# Side-chain changes in an antibody Fv against a bacterial DUF736 protein

The target was a bacterial DUF736 domain-containing protein.

Target sequence (residues unprefixed): MSTIIGTVRKNEDGSYRGNLKTLTVRAEIDIVPLDNPGPNGPHFRIFASTGFEAGAVWRKTSRTNGTPYLSFKLDAPELPQTLYGNMGRQPGQDDEDVLCLIWSRD

Starting Fv (heavy chain H:, light chain L:, each numbered sequentially): VH: EVQLQQSGGELAKPGASVKMSCKSSGYVFPIYKMHWAKQAAGAGLEWIGYIKANDGEIAYNAAFKGKATLAADKSSSTAYMAAAALTSEDSAVYYCARQSQLNMFYWGQGTTLTVSS VL: DVLMTQAPLTLPVSLGDQASISCRSSQALLKSNGNNYLEWYLQKPGQSPALLIYKASNRASGVPDRFSGSGSGTDFTLKISRVEAEDLGVYYCFQTYQPPYTFGGGTKLEIK

Predicted starting complex, target first:
Amino acid sequence: MSTIIGTVRKNEDGSYRGNLKTLTVRAEIDIVPLDNPGPNGPHFRIFASTGFEAGAVWRKTSRTNGTPYLSFKLDAPELPQTLYGNMGRQPGQDDEDVLCLIWSRD
Amino acid sequence: EVQLQQSGGELAKPGASVKMSCKSSGYVFPIYKMHWAKQAAGAGLEWIGYIKANDGEIAYNAAFKGKATLAADKSSSTAYMAAAALTSEDSAVYYCARQSQLNMFYWGQGTTLTVSS
Amino acid sequence: DVLMTQAPLTLPVSLGDQASISCRSSQALLKSNGNNYLEWYLQKPGQSPALLIYKASNRASGVPDRFSGSGSGTDFTLKISRVEAEDLGVYYCFQTYQPPYTFGGGTKLEIK
Repeated sequence: MSTIIGTVRKNEDGSYRGNLKTLTVRAEIDIVPLDNPGPNGPHFRIFASTGFEAGAVWRKTSRTNGTPYLSFKLDAPELPQTLYGNMGRQPGQDDEDVLCLIWSRD
Repeated sequence: EVQLQQSGGELAKPGASVKMSCKSSGYVFPIYKMHWAKQAAGAGLEWIGYIKANDGEIAYNAAFKGKATLAADKSSSTAYMAAAALTSEDSAVYYCARQSQLNMFYWGQGTTLTVSS
Repeated sequence: DVLMTQAPLTLPVSLGDQASISCRSSQALLKSNGNNYLEWYLQKPGQSPALLIYKASNRASGVPDRFSGSGSGTDFTLKISRVEAEDLGVYYCFQTYQPPYTFGGGTKLEIK
């Protein structure tokens, strides 16, 4: 079961900017590419508008069909546990620059 | 969208000080380096330094050591440059510029400083 | 400090000409990640610098494809395949390899 917890738009500088919205979390975020990432990442860092580093993103390749995708981690003291998921287009979204953070409960 | 709005032009006397501002919006201000550059009339560009508000990281061009002081205010998303002991050689346009993590710089409109007796 | 030398200082052209501007650094700008830390800017009269090319060869968004950057290490070139009136102004190269960051002296592209 998957839940959308945020929406972002890709910018010309390769960052994604948008917001998180959960039951208690509402934050504007900037997902910022690293200039010189290691081969296994992370490839992006996630920052809240206060400058707090709230997570990271990895570029991955699907083992099933070889397509690229993005996976995220959110990690902050106010979270009872680290949140994981993927970034992808919401069904019906035609703008390829708009992605959702899709959290997986299981 | 990224926006940098610099403070208005300044007229100063020799020996005075000035503090100019660069207010930003459209991005997470504290995590990007804010640079400053000088361009005297009819001259090229000269890098002054940068500040990163999130951790207070500052770098200066040695040529501006003691002349320029950089500061930032996270709550207002504003960077500042102060210049002291002004002389006519400090007359210039001063730019702020935000550096993205991929080295794309976005420049403010400039602040003109005129130092005359 | 990294010295940046541009040539020519003034480049007179006719509209529609090809133009070529050189930038040479006193040390290599190539890092181990394979990127050259060299940017190109255009400053039109009365305006702030506008980014054209980042990391030596990548066009910034909205920059026409008649602009191209090339080179590696210490020698870099900006080419304009067909000069238009909107391309006139002063071109600067800028290194972000190491502090203090430094600009080239500028190349003024003007009508002959």

All structures and binding changes described here were computed predictions, not experimental observations.

## Trial 1

With L:N33H, the binder was expected to bind more tightly. In CDR-L1, the asparagine had only grazed target loop residues D35 and N36. The histidine rested against N36, and nearby L:N35 gained a hydrogen bond to that residue. The larger ring probably bridged the gap better. This variant became the current lead.

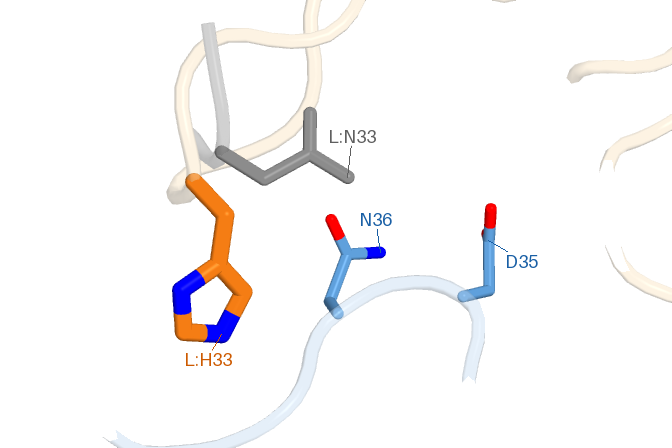
L:N33H beside D35 and N36, with the old side chain gray, the new one orange and target residues blue. Dashes in these pictures mark polar contacts in a single prediction; the discussion ignores those that don't recur across predictions.

## Trial 2

Incorporating H:S100T and L:S61H was predicted to boost affinity. In CDR-H3, threonine kept the serine's contact with D13 while adding a methyl group. In CDR-L2, histidine stayed against E12 but gave up the serine's hydrogen bond. These contacts did not explain the gain or show which change caused it. Both were carried forward.

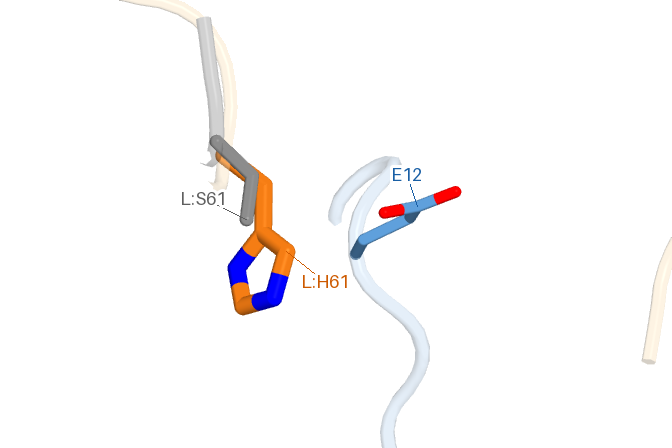
L:S61H beside target E12.

## Trial 3

The modelled interaction of the H:I31E, L:H61S variant lost much strength against the current lead. H:I31 in CDR-H1 had lain against D30, F47 and G51, and L:H61 against E12, but the variant could not be placed reliably. Because earlier designs had tolerated L:S61, suspicion fell on the glutamate, which would put a negative charge near D30 and the nonpolar F47 ring.

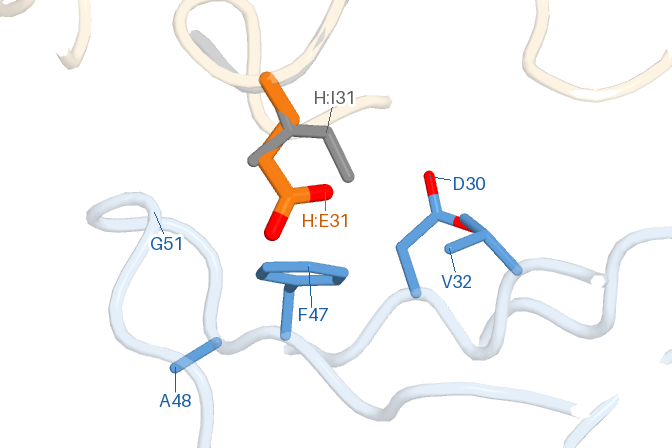
H:I31E superimposed on the earlier pose, near target D30, F47 and G51.

## Trial 4

For H:I31Q alone, predicted binding moved sharply downward. No dependable binding mode emerged to replace the isoleucine's contacts with D30, F47 and G51. Even a neutral polar side chain was thus disfavored, suggesting that this patch needed a compact hydrophobic partner.

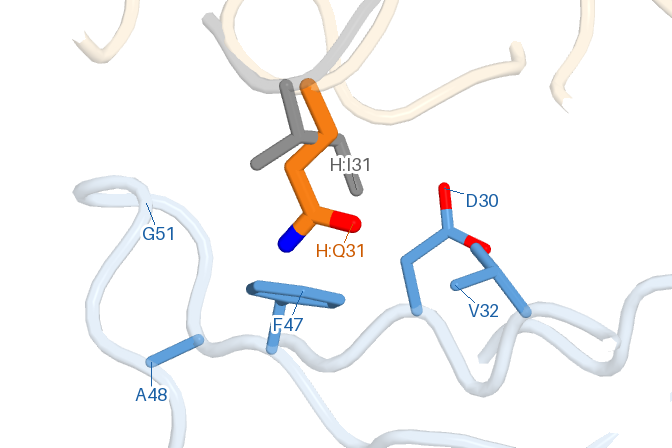
H:I31Q superimposed on the earlier pose, near target D30, F47 and G51.

## Trial 5

With H:I31V and H:L102Y, the binder was expected to bind far less tightly. H:I31 had covered the F47 patch and H:L102 had met P33; the variant's placement was uncertain. Valine may have been too short, or tyrosine too bulky beside the proline, but the effects were not separated.

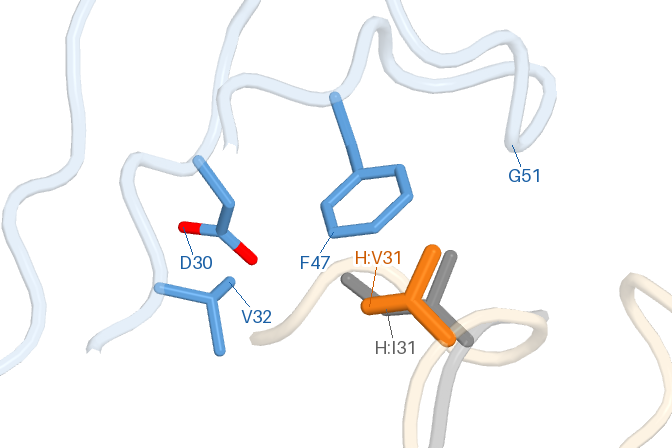
H:I31V beside target D30, V32, F47 and G51.

## Trial 6

Incorporating H:Y32N and H:Y106M was predicted to reduce affinity greatly. H:Y32 had both leaned on D30 and hydrogen-bonded to it, while H:Y106 had touched D13. No trustworthy complex was obtained with both rings removed. Asparagine could form hydrogen bonds in principle, but probably lacked the tyrosine's reach.

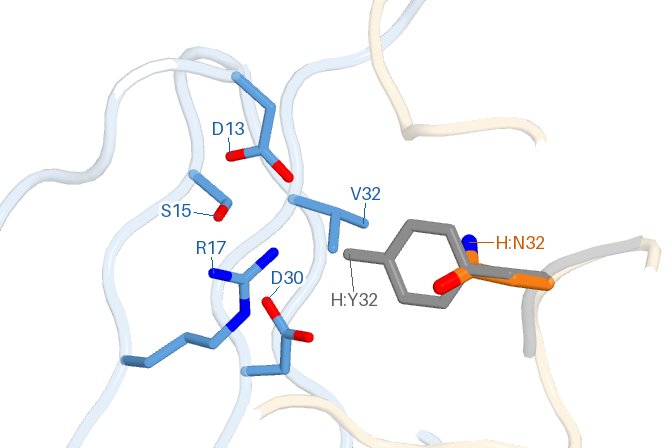
H:Y32N superimposed on the earlier pose, near target D13, R17 and D30.

## Trial 7

The computed interaction of the H:T100N variant was far weaker than that of the current lead. Serine and threonine had each fitted against D13, whereas asparagine left the binding geometry unresolved. The site appeared to suit a small hydroxyl side chain better than a longer amide.

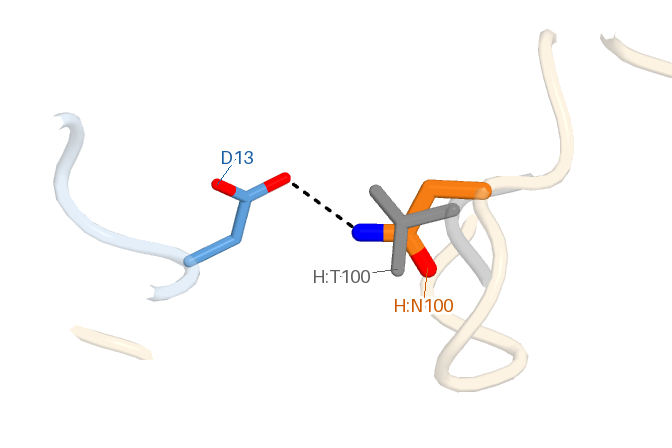
H:T100N beside target D13.

## Trial 8

For H:R98H with H:Y106G, predicted binding fell steeply. H:R98 had formed a salt bridge with D13, despite lying near the like-charged R17, and H:Y106 had also contacted D13. The variant had no reliable placement. A shorter, mostly neutral histidine would be unlikely to keep the bridge, and glycine offered no side chain to replace the ring.

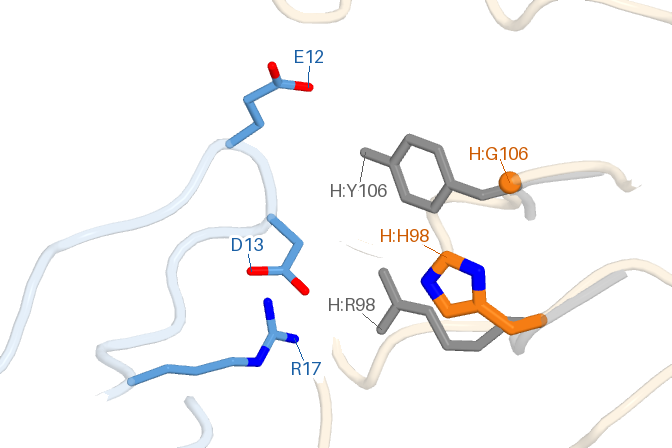
H:R98H and H:Y106G beside target E12, D13 and R17.

## Trial 9

With H:P30R, H:R98N and L:Y37V, the binder was expected to bind much less tightly. H:P30 had only brushed S49 and T50, but H:R98 had paired with D13 and L:Y37 had hydrogen-bonded to D35. The new contacts could not be assigned. Loss of either polar interaction, or of the proline's restraint on CDR-H1, could have contributed.

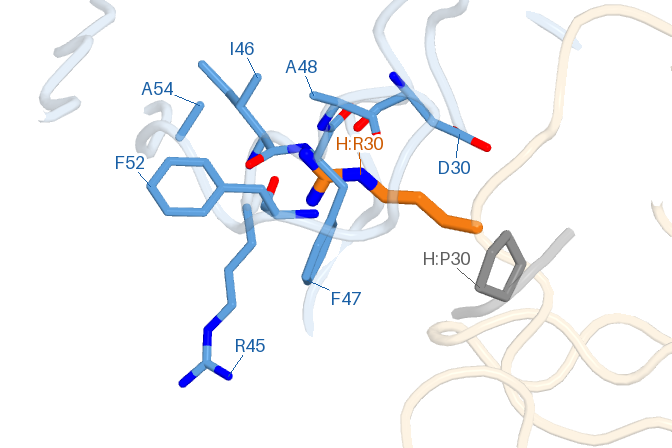
H:P30R superimposed on the earlier pose, near target D30, F47 and F52.

## Trial 10

Incorporating L:K31D, L:N35K and L:P99E was predicted to raise affinity. In the current lead, L:N35 had made only glancing contact with target D35. The lysine formed a salt bridge with D35 and hydrogen bonds to its backbone and to N36, while H:L102 also came into contact with D35.

Neither L:31 nor L:99 engaged the target steadily, before or after. A long, positive side chain reaching the acidic loop was therefore the likeliest source of the gain, although it was not tested alone. All three changes were carried forward.

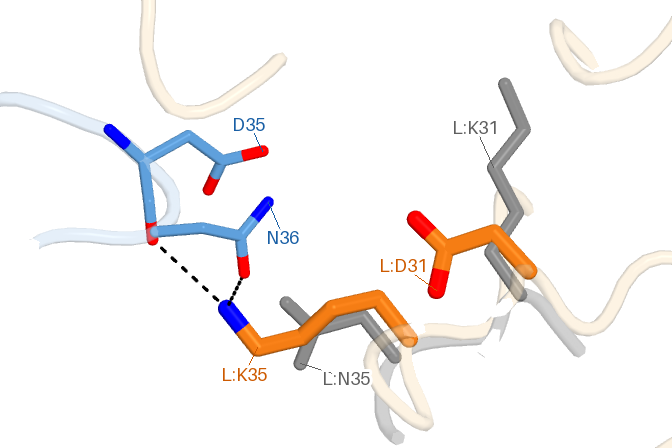
L:N35K and L:K31D with target D35 and N36.

## Trial 11

The modelled interaction of the H:Y32I, L:H33Y variant lost considerable strength against the current lead. H:Y32 had bonded to D30 and L:H33 had rested on N36, but the variant found no well-defined position. Isoleucine lacked the hydroxyl for that bond, and the larger tyrosine may have crowded N36.

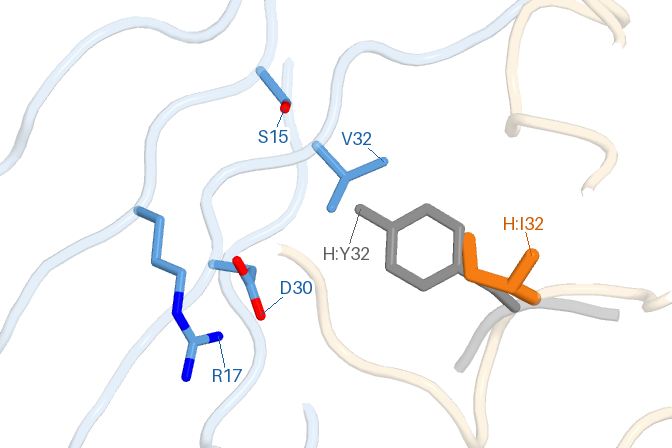
H:Y32I beside target S15, R17, D30 and V32.

## Trial 12

For H:Y32G with H:R98N, the predicted direction of binding was strongly downward. These changes removed the groups that had hydrogen-bonded to D30 and formed the salt bridge with D13, and no credible complex resulted. Depriving both aspartates of these partners probably outweighed any relief of repulsion from R17.

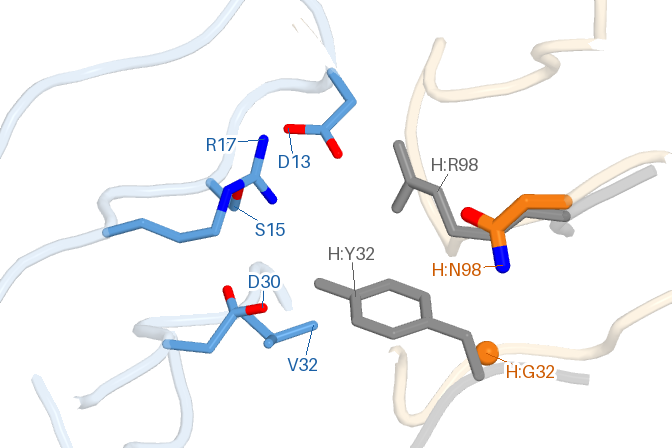
H:Y32G and H:R98N superimposed on the earlier pose, near target D13, R17 and D30.

## Trial 13

With H:N54L and H:Y106F, the binder was expected to bind more tightly. In CDR-H2, leucine lost the asparagine's hydrogen bond to the G51 backbone but stayed against that residue. In CDR-H3, phenylalanine kept the tyrosine's contact with D13 and also met E12. Better nonpolar packing at either site may have repaid the lost bond. Both changes entered the current lead.

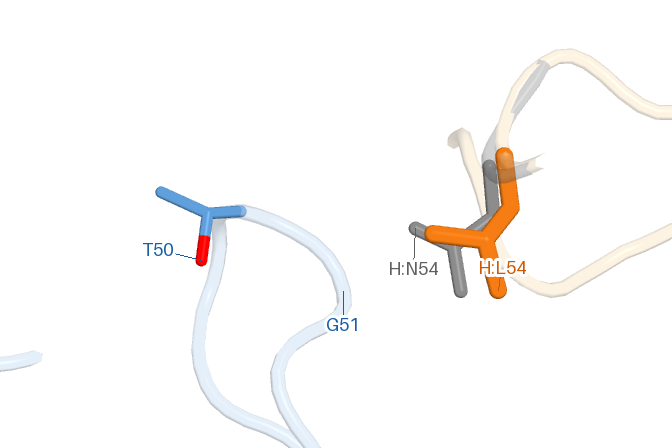
H:N54L beside target T50 and G51.

## Trial 14

Incorporating H:Y27I, H:V28P and L:K35W was predicted to reduce affinity severely. H:Y27 had lain against R17, and H:V28 had nestled among D30, A48 and S49, with a backbone hydrogen bond to D30. L:K35 had held D35 and N36. Although the variant's geometry was uncertain, plausible causes included the missing ring at H:27, proline's lack of a backbone NH and tryptophan's lack of charge.

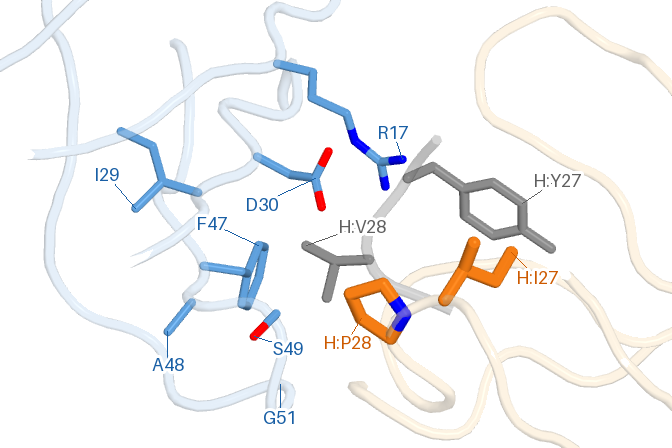
H:V28P and H:Y27I beside target R17, D30, A48 and S49.

## Trial 15

The computed interaction of the H:I31L, H:F106K variant was much weaker than that of the current lead. Leucine kept the isoleucine's contact with F47 but lost G51. Lysine made no steady contact where phenylalanine had met E12 and D13, despite its complementary charge. H:V28 also lost its packing against A48, and H:Y32 against D30. Shape seemed to matter beyond hydrophobicity or charge, though neither change was isolated.

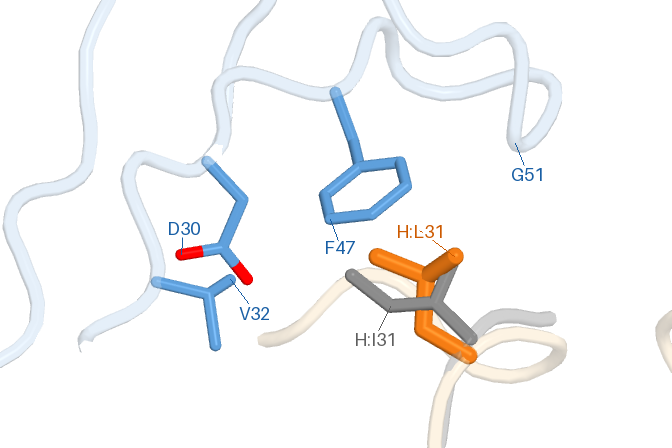
H:I31L beside target D30, V32, F47 and G51.

## Trial 16

For H:V28D with H:I31V, predicted binding dropped sharply. H:V28 had fitted against D30, A48 and S49, and H:I31 against F47 and G51; the variant could not be positioned with confidence. The new aspartate may have been repelled by D30, while the shorter valine may have covered F47 less well.

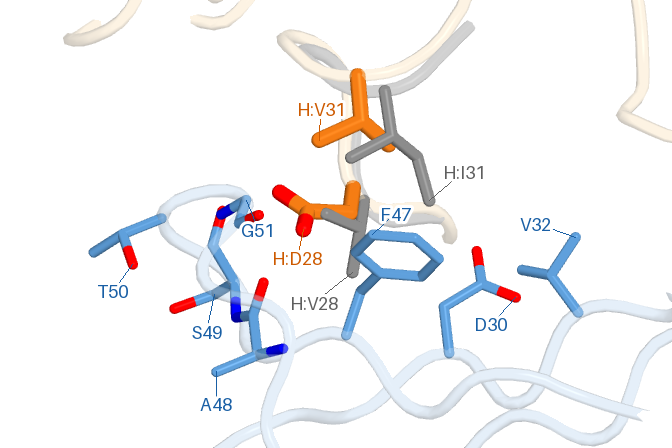
H:V28D and H:I31V superimposed on the earlier pose, near target D30, F47, A48, S49 and G51.

## Final design and target preferences

The best design came from trial 13. It carried H:N54L, H:S100T, H:Y106F, L:K31D, L:N33H, L:N35K, L:S61H and L:P99E, and was predicted to bind far better than the starting Fv, through a confidently modelled interface.

Final sequence: VH: EVQLQQSGGELAKPGASVKMSCKSSGYVFPIYKMHWAKQAAGAGLEWIGYIKALDGEIAYNAAFKGKATLAADKSSSTAYMAAAALTSEDSAVYYCARQTQLNMFFWGQGTTLTVSS VL: DVLMTQAPLTLPVSLGDQASISCRSSQALLDSHGKNYLEWYLQKPGQSPALLIYKASNRAHGVPDRFSGSGSGTDFTLKISRVEAEDLGVYYCFQTYQEPYTFGGGTKLEIK

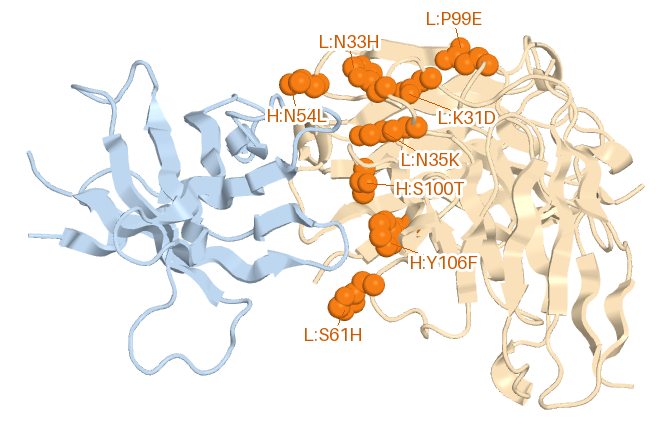
The final complex, with the target pale blue, the binder pale orange and side chains that differ from the start as orange spheres.

The predictions favored preserving CDR-H1 against the target's strands: the H:G26 backbone and H:Y27 ring at R17, a small hydrophobic H:V28 with its backbone bonded to D30, isoleucine at H:31 over F47, and tyrosine at H:32 bonding to R17 and D30. Nearby, leucine at H:54 suited G51.

Around E12 and D13, they favored a positive H:R98, a small hydroxyl residue at H:100 and an aromatic ring at H:106, supported by H:M104 and L:H61. H:Q101 and H:L102 covered V32 and P33. At D35 and N36, the preference was for positive charges and hydrogen-bond donors, supplied by L:K35, L:K55 and L:Y37, with L:H33 alongside.

The clearest changes to avoid were glutamine at H:31 and asparagine at H:100, each tested alone. Combined changes also argued, less directly, against other replacements of H:I31, against replacing H:V28, H:Y32 or H:R98, and against removing the ring at H:106. Overall, the predictions favored keeping these anchors while refining contacts with the target's surrounding loops.